# Fitting a Minibinder to a Protein-Tyrosine-Phosphatase

How can one small helical protein match a surface that is both charged and greasy? This site, on a protein-tyrosine-phosphatase from Actinomycetota, mixes arginine, lysine and histidine with hydrophobic side chains and loops rich in glycine, alanine and proline. A binder has to cover the nonpolar parts without stranding polar groups away from water.

Target sequence: MTSMTWLNERQRDGGIDEVQVDGATGSLWLCGKHRIGPDPEGVVASVAASVVVCLTEAHELVDRYPAYVEWLTSDPRARWFPIPDLSVPDEDEWTSFIAGMLTDLRSGKHVIVHCAAGIGRAGTAACSVLLAAGLSLAEAEQLVTMSRPGAGPQSGEQAAFIRRWAANLPIVNQQ

Starting binder, 79 residues: LLEELKAYFEENKHLEEVDEYQIVVQNAMAVVVEATKANGGRSPFTEEEKAEYKAYLSKFAKEHPGVAEVVAKHIAMLD

Predicted structure:
Amino acid sequence: MTSMTWLNERQRDGGIDEVQVDGATGSLWLCGKHRIGPDPEGVVASVAASVVVCLTEAHELVDRYPAYVEWLTSDPRARWFPIPDLSVPDEDEWTSFIAGMLTDLRSGKHVIVHCAAGIGRAGTAACSVLLAAGLSLAEAEQLVTMSRPGAGPQSGEQAAFIRRWAANLPIVNQQ
Amino acid sequence: LLEELKAYFEENKHLEEVDEYQIVVQNAMAVVVEATKANGGRSPFTEEEKAEYKAYLSKFAKEHPGVAEVVAKHIAMLD
């Protein structure tokens, strides 16, 4: 069995990966738009998701996945929080949004979060959930990138944002 | 392993969107992670192969500027 067997199983759409959220009965899943865009119902069914968080802007989806854009605007499971690629969200809006995701996970809901490739924006979101759940930033970044290779903040702006955001969280298990 | 990875990149150098190139690099990272596990946690590359692969990755990032950050992460994991 060659090292290339893994590539044959996921290579075109980047697959979907779970990030463990300690203490949550629900599961957090990361993917890119090429995994979920062609068949959102299929991907939702595959991980039993009740929440889909889309972090891409509409212009990133509409030419290739117009049916998915319709799904995002009509399905009650959709949580559309667009962030410009390689950029950052508003901090207060982000804090509220991440708290909602963690609440969903702790209530037993399975949550998909995606962006274009499922690496930068989705990885930053996963790190943010882990920070809110009590991991240090270093622990969160390590868990995310080990769960989905390379996932996590992808720009200097995203890295600076998550450090600032982490520093402003309540002191419980903050590092 | 190095020649297989280079062939993989060559097969995937004419894609439509930047995020597709990011996925190409992510998949290569996954291959190296799995190969490292299969090698008892030690690098699957010789020092010469690491240097060659880093140079190849750097060239790929110059040809596709949108992957610069994920390539930097891939290069860092080789150390």
């Amino acid at each position: 069995m060659t090292s290339m067997t893994w590539l044959n199983e996921r290579q075109r759409d980047g697959g979907i990966d779970e990030v463990q959220v300690d203490g949550a009965t629900g599961s957090l899943w990361l993917c890119g738009k090429h995994r979920i865009g062609p068949d959102p119902e299929g991907v939702v069914a595959s991980v039993a998701a009740s929440v889909v968080v889309c972090l891409t802007e509409a212009h990133e989806l509409v030419d290739r996945y117009p049916a998915y854009v319709e799904w995002l605007t009509s399905d009650p499971r959709a949580r559309w929080f667009p962030i410009p690629d390689l950029s950052v969200p508003d901090e207060d809006e982000w804090t509220s949004f991440i708290a909602g995701m963690l609440t969903d996970l702790r209530s037993g809901k399975h949550v998909i979060v995606h962006c274009a490739a499922g690496i930068g924006r989705a990885g930053t979101a996963a790190c943010s959930v882990l920070l809110a759940a009590g991991l240090s930033l270093a622990e969160a970044e390590q868990l995310v990138t080990m769960s989905r290779p390379g996932a996590g903040p992808q720009s200097g702006e995203q890295a600076a944002f998550i450090r600032r955001w982490a520093a402003n969280l309540p002191i419980v298990n903050q590092q | 392993l190095l020649e297989e990875l280079k062939a993989y990149f060559e097969e995937n150098k004419h894609l439509e969107e930047v995020d597709e190139y990011q996925i190409v690099v992510q998949n290569a990272m996954a291959v190296v992670v799995e190969a490292t596990k299969a090698n008892g946690g030690r690098s699957p590359f010789t020092e010469e192969e690491k240097a060659e692969y880093k140079a190849y990755l750097s060239k790929f990032a110059k040809e596709h500027p949108g992957v610069a950050e994920v390539v930097a992460k891939h290069i860092a994991m080789l150390d």

Every structure and outcome here expresses a computational model's view of the interface, and none is a laboratory measurement. Each mutant is made from, and compared with, the best design so far, called the template. Target residues are identified as such, and all others belong to the binder.

## 1. E17A

E17, in a loop, forms salt bridges with target K33 and R64. How does E17A stack up against the template on predicted binding?

It falls behind and is set aside. No reliable pose emerges, but alanine cannot form salt bridges, which probably explains the loss.

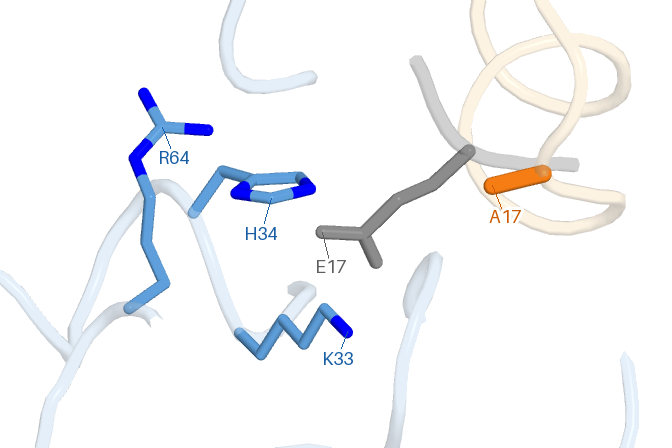
E17A near target K33, H34 and R64, with the old side chain gray, the new one orange and target residues blue. Throughout, dashed lines are the polar contacts of just the one model drawn; a bond that most other predictions lack is treated as absent in the text.

## 2. Y8V and M29L

Y8 in helix 1 rests against target L7, and M29 in helix 2 covers target P149 and G150. Does Y8V with M29L improve binding?

No, predicted binding declines, and the template stays. Either substitution could loosen the packing, but the pose is too uncertain to show how.

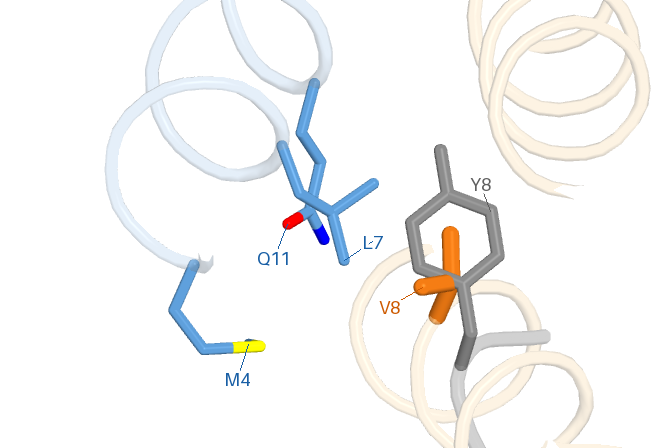
Y8V beside target M4, L7 and Q11.

## 3. E17L and D19N

E17 pairs with target K33 and R64, while D19 in helix 2 hydrogen-bonds to target H34 and touches target A116 and A117. Does binding get worse or better with E17L and D19N?

Much worse, the prediction says, so neither is kept. The binder cannot be placed with confidence. Removing two negative charges beside a basic patch is a plausible cause.

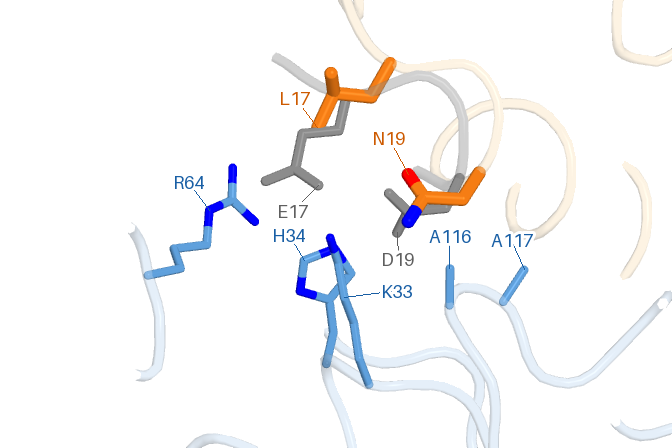
E17L and D19N with target K33, H34, R64, A116 and A117.

## 4. V70L

V70 in helix 4 hydrogen-bonds through its backbone to target Q154. Is binding preserved in V70L?

It is predicted to be preserved and improved, and this mutant becomes the template. L70 nestles against target I119 and G150, although I23 loses contact with target A117. The longer leucine seems to reach nonpolar surface that valine misses.

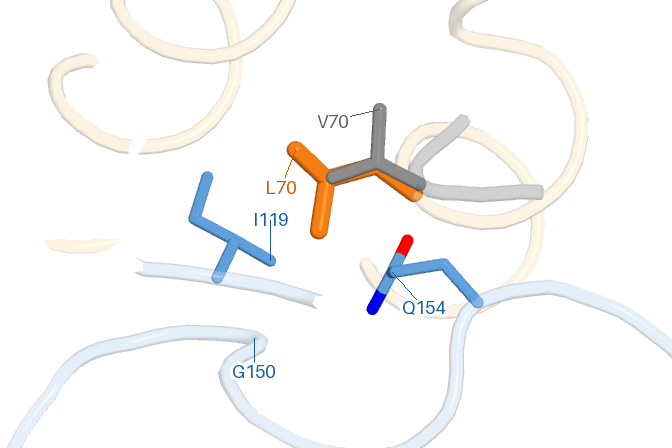
V70L with target I119, G150 and Q154.

## 5. D19P

D19P replaces the aspartate that bonds to target H34 and lies against target A116 and A117. Is it predicted to improve on the template?

No, it is a large step backward and is dropped. P19 touches only target A116, and E16 and E17 lose their salt bridges to target R64. Proline's side chain cannot hydrogen-bond, and its rigid ring may also shift the preceding loop.

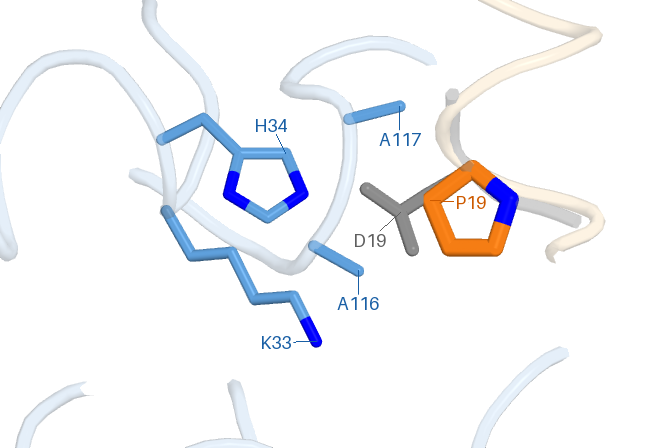
D19P among target K33, H34, A116 and A117.

## 6. D19W and E69Q

D19 bonds to target H34, and E69 in helix 4 leans on target Q154. If we make D19W and E69Q, do we lose affinity?

Yes, predicted affinity falls sharply, and the template stands. Q69 still meets target Q154. W19 contacts target K33, H34 and A116 without the hydrogen bond, and E16, E17 and E20 each lose a salt bridge. The bulky ring may displace these acidic neighbours, though E69Q could contribute to the loss.

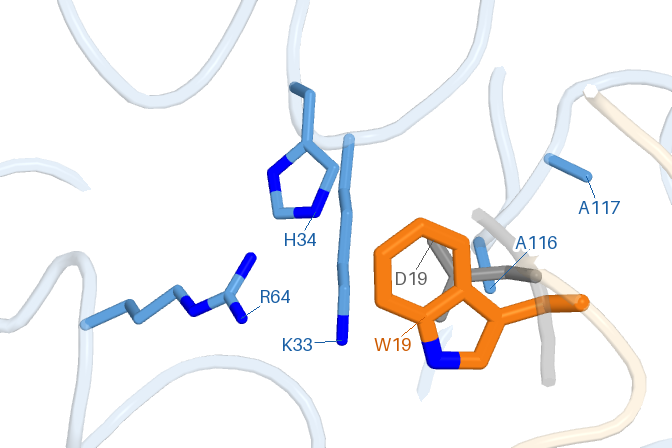
D19W with target K33, H34, R64, A116 and A117.

## 7. Q26D

Q26 in helix 2 fits against target I119, R148 and P149, hydrogen-bonding to that proline's backbone. How does Q26D compare with the template?

It lands far behind in predicted binding and is discarded. There is no dependable pose to inspect. Aspartate is shorter and cannot donate a hydrogen bond to a backbone carbonyl, which may outweigh any attraction to the nearby arginine.

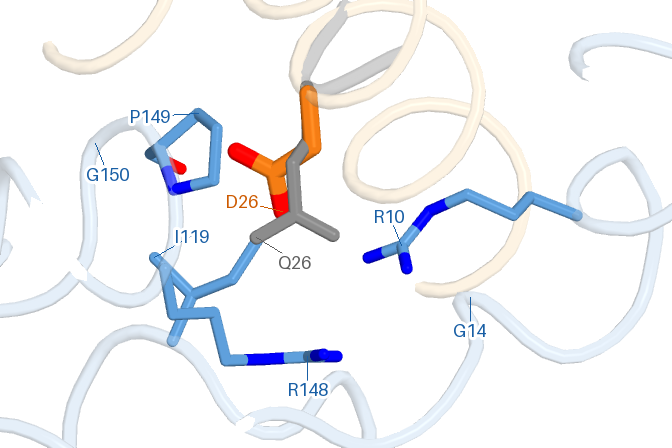
Q26D laid onto the template's pose, near target R10, I119, R148 and P149.

## 8. E20W and V31Y

In helix 2, E20 touches target H34 and forms a salt bridge with target R64, while V31 contacts target W6 and L7. Does E20W with V31Y improve binding?

No, modelled binding declines, and neither is retained. Both aromatic residues keep the same neighbours, but W20 merely lies against target R64. The lost charge pair is a likely cost, and crowding by Y31 a possible one.

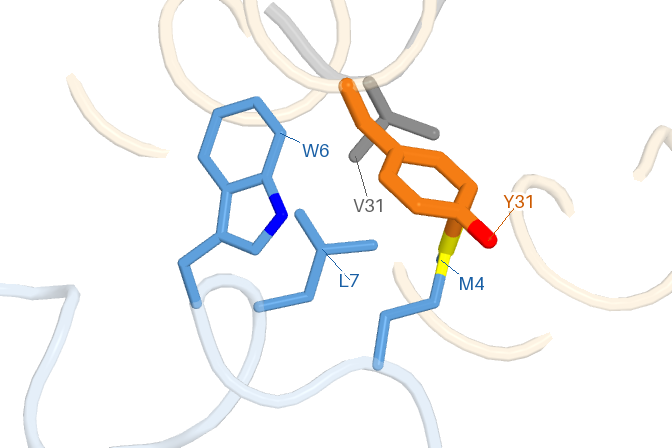
V31Y beside target M4, W6 and L7.

## 9. I23V and E69D

I23 in helix 2 touches target G14, and E69 touches target Q154. Is predicted binding worse or better with I23V and E69D?

Worse, most likely, so the template is unchanged. Both contacts persist, V23 also meets target R12, and D69 adds a hydrogen bond to target S155. These contacts do not explain the decline.

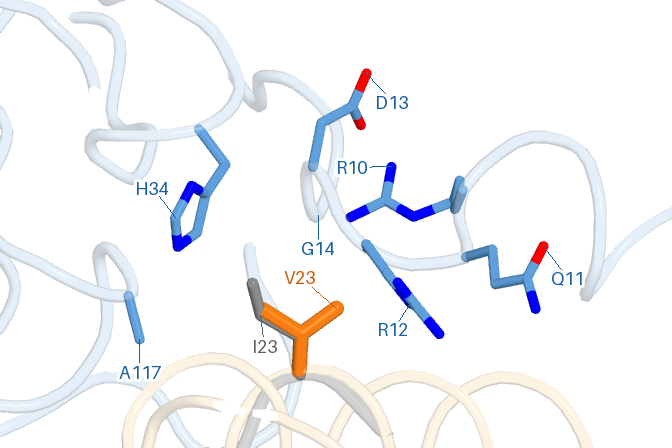
I23V near target R12, G14, H34 and A117.

## 10. Q26H and A30V

Q26 sits against target I119, R148 and P149, and A30, a helical turn away, touches target W6. Is binding preserved with Q26H and A30V?

Yes, and it improves in the prediction, so both enter the template. H26 keeps glutamine's packing and its bond to the backbone of target P149, and adds a hydrogen bond to target R10. V30 spans target W6 and P149. Elsewhere, I23 trades target G14 for target A117, and E17 loses its bridge to target R64.

Histidine's ring can donate and accept hydrogen bonds at once, while valine offers more nonpolar surface than alanine. Either or both could account for the gain.

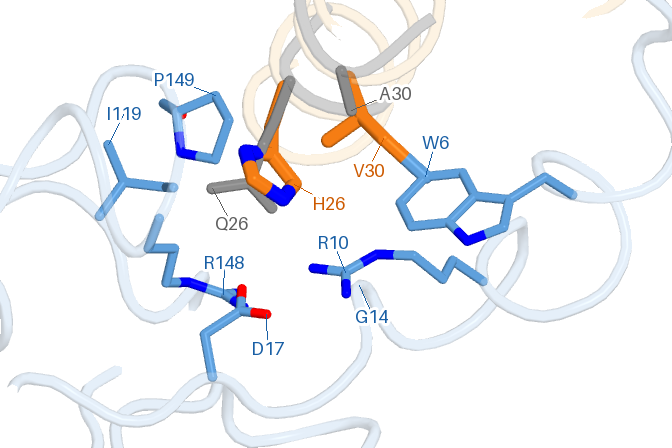
Q26H and A30V with target W6, R10, I119, R148 and P149.

## 11. L5D and E20D

L5 in helix 1 only grazes target M4, while E20 pairs with target R64. Is L5D with E20D predicted to be an improvement?

No, it is a major setback and is not kept. D5 makes no lasting contact, and D20 bonds to target H34 instead of target R64. D19 loses its own bond to that histidine and its contact with target A117, and Y8 leaves target L7. The shorter acid may compete with D19, and aspartate may also unsettle helix 1.

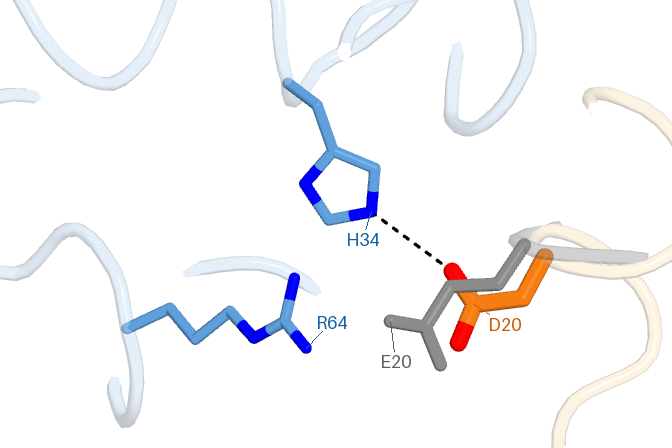
E20D with target H34 and R64.

## 12. Y8P and L70F

Y8 contacts target L7, and L70 contacts target I119 and G150. If we make Y8P and L70F, do we lose affinity?

No, predicted affinity is about the same, and without a gain the template stays. P8 just brushes target Q11, while F70 keeps leucine's partners and adds target Q154. Other contacts shift, with K73 losing a bond to the backbone of target P153. Both substitutions may be tolerated, or their effects may cancel.

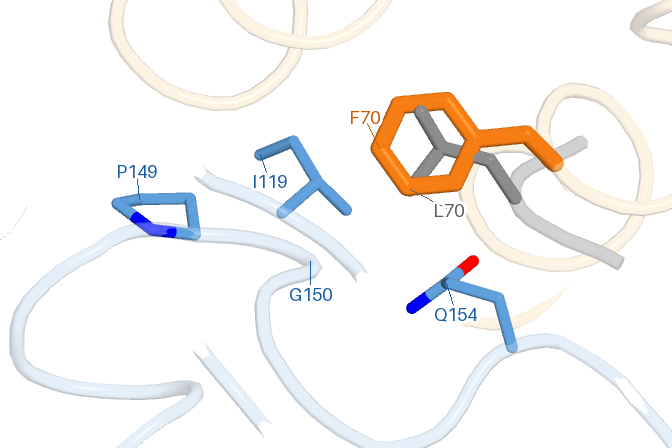
L70F with target I119, P149, G150 and Q154.

## 13. D19L and M29Q

D19 bonds to target H34, and M29 lies over target P149 and G150. How does D19L with M29Q stack up against the template?

It trails far behind in computed binding and is dropped. No trustworthy pose results. Leucine removes a hydrogen-bonding group and glutamine brings polarity to a nonpolar contact, so both are plausible causes.

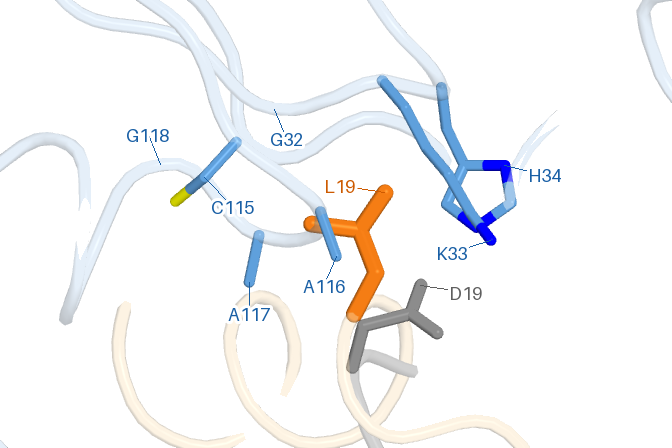
D19L laid onto the template's pose, near target K33, H34, A116 and A117.

## 14. L1E and D19N

L1, at the binder's tip, scarcely meets target M1, while D19 engages target H34, A116 and A117. Does L1E with D19N improve binding?

No, predicted binding declines steeply, and the template holds. The pose is again uncertain. Since both mutants containing D19N fare badly, asparagine may be a poor stand-in for aspartate here, although it is not tested alone.

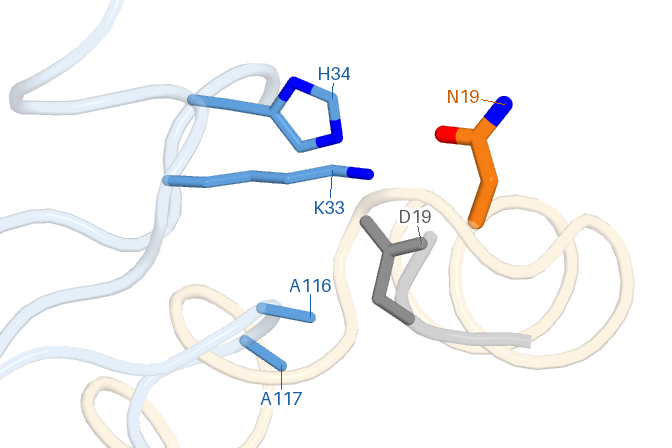
D19N laid onto the template's pose, with target K33, H34, A116 and A117.

## 15. E4Q and V31I

E4 in helix 1 touches target M4, and V31 now contacts target M4 and L7. Does predicted binding get worse or better with E4Q and V31I?

Most likely neither, and they are not carried forward. I31 keeps valine's partners, Q4 skims target M1 and M4, and Y8 loses target L7. This edge of the interface seems to tolerate conservative substitutions.

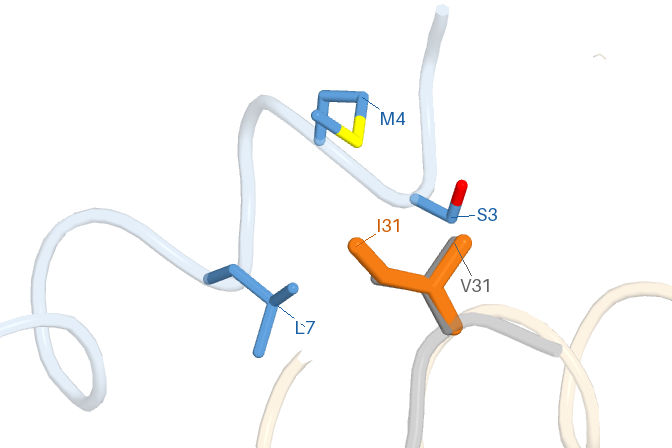
V31I beside target S3, M4 and L7.

## 16. D19H and A35G

D19 bonds to target H34 and touches target A116 and A117, whereas A35 in helix 2 has no consistent partner. Is binding preserved with D19H and A35G?

It is predicted to be preserved and improved, and both join the template. H19 retains the hydrogen bond to target H34 and rests against target K33 and A116. G35 grazes target W6, V30 shifts from that tryptophan to target L7, and E4 loses target M4.

Negative charge is therefore apparently dispensable at position 19. Histidine may combine packing with a bonding geometry that asparagine lacks, although A35G could share the credit.

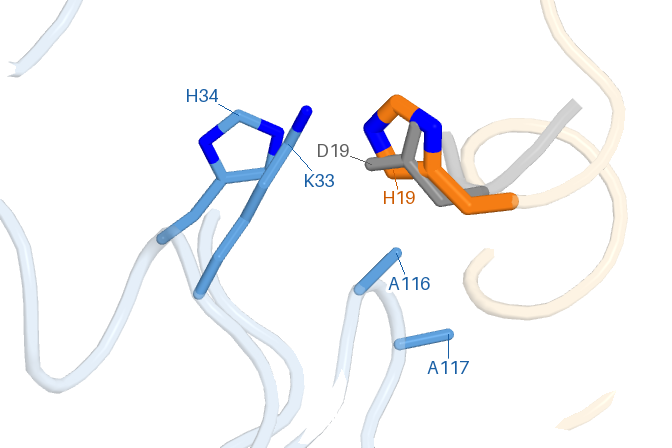
D19H among target K33, H34, A116 and A117.

## 17. E69D

E69D shortens the acid that leans on target Q154. Is it predicted to improve on the template?

No, the two are roughly equal, and E69 stays. D69 keeps the same contact, so length seems to matter little here. This points to I23V as the liability in mutant 9, though the template has since changed.

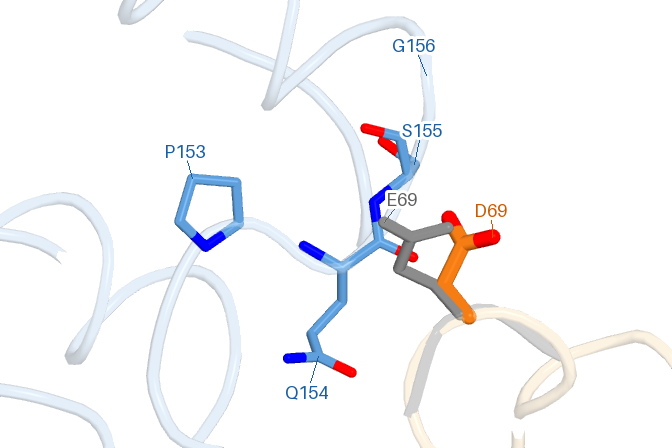
E69D with target P153, Q154, S155 and G156.

## What the target wants

The best design overall is mutant 16, which carries D19H, Q26H, A30V, A35G and V70L. Its interface is confidently modelled, and its predicted binding is far better than the starting binder's.

Final sequence: LLEELKAYFEENKHLEEVHEYQIVVHNAMVVVVEGTKANGGRSPFTEEEKAEYKAYLSKFAKEHPGVAELVAKHIAMLD

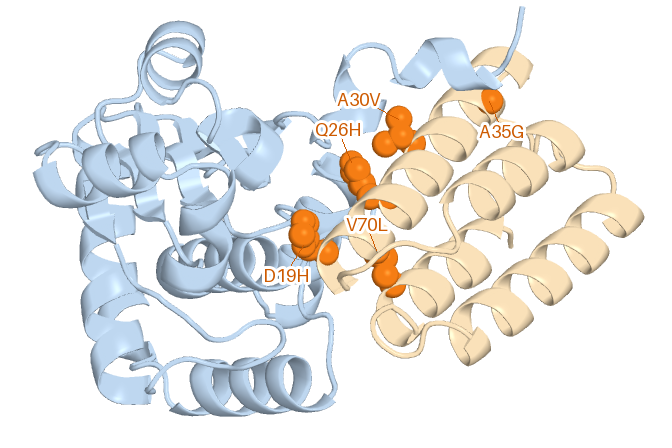
The final complex, with the target pale blue, the binder pale orange and side chains that differ from the start as orange spheres.

The predictions favor an interface carried by helix 2 and supported by helix 4. Position 19 does best with histidine or aspartate hydrogen-bonded to target H34. Position 26 suits a donor to the backbone of target P149, with histidine also reaching target R10. Both histidines arrive alongside another substitution, so their individual worth is inferred.

Around these polar contacts, the favored side chains are nonpolar: M29 and V30 over target P149, valine or isoleucine at 31 against target M4 and L7, and probably isoleucine at 23. Leucine at 70, against target I119 and G150, is the one gain traced to a single substitution.

The predictions argue against alanine at 17, proline at 19 and aspartate at 26. Paired substitutions also cast doubt on asparagine, leucine or tryptophan at 19, and on replacing M29. Glutamates at 17 and 20 remain the safer choices near the target's basic patch, even though their salt bridges are absent from the final model.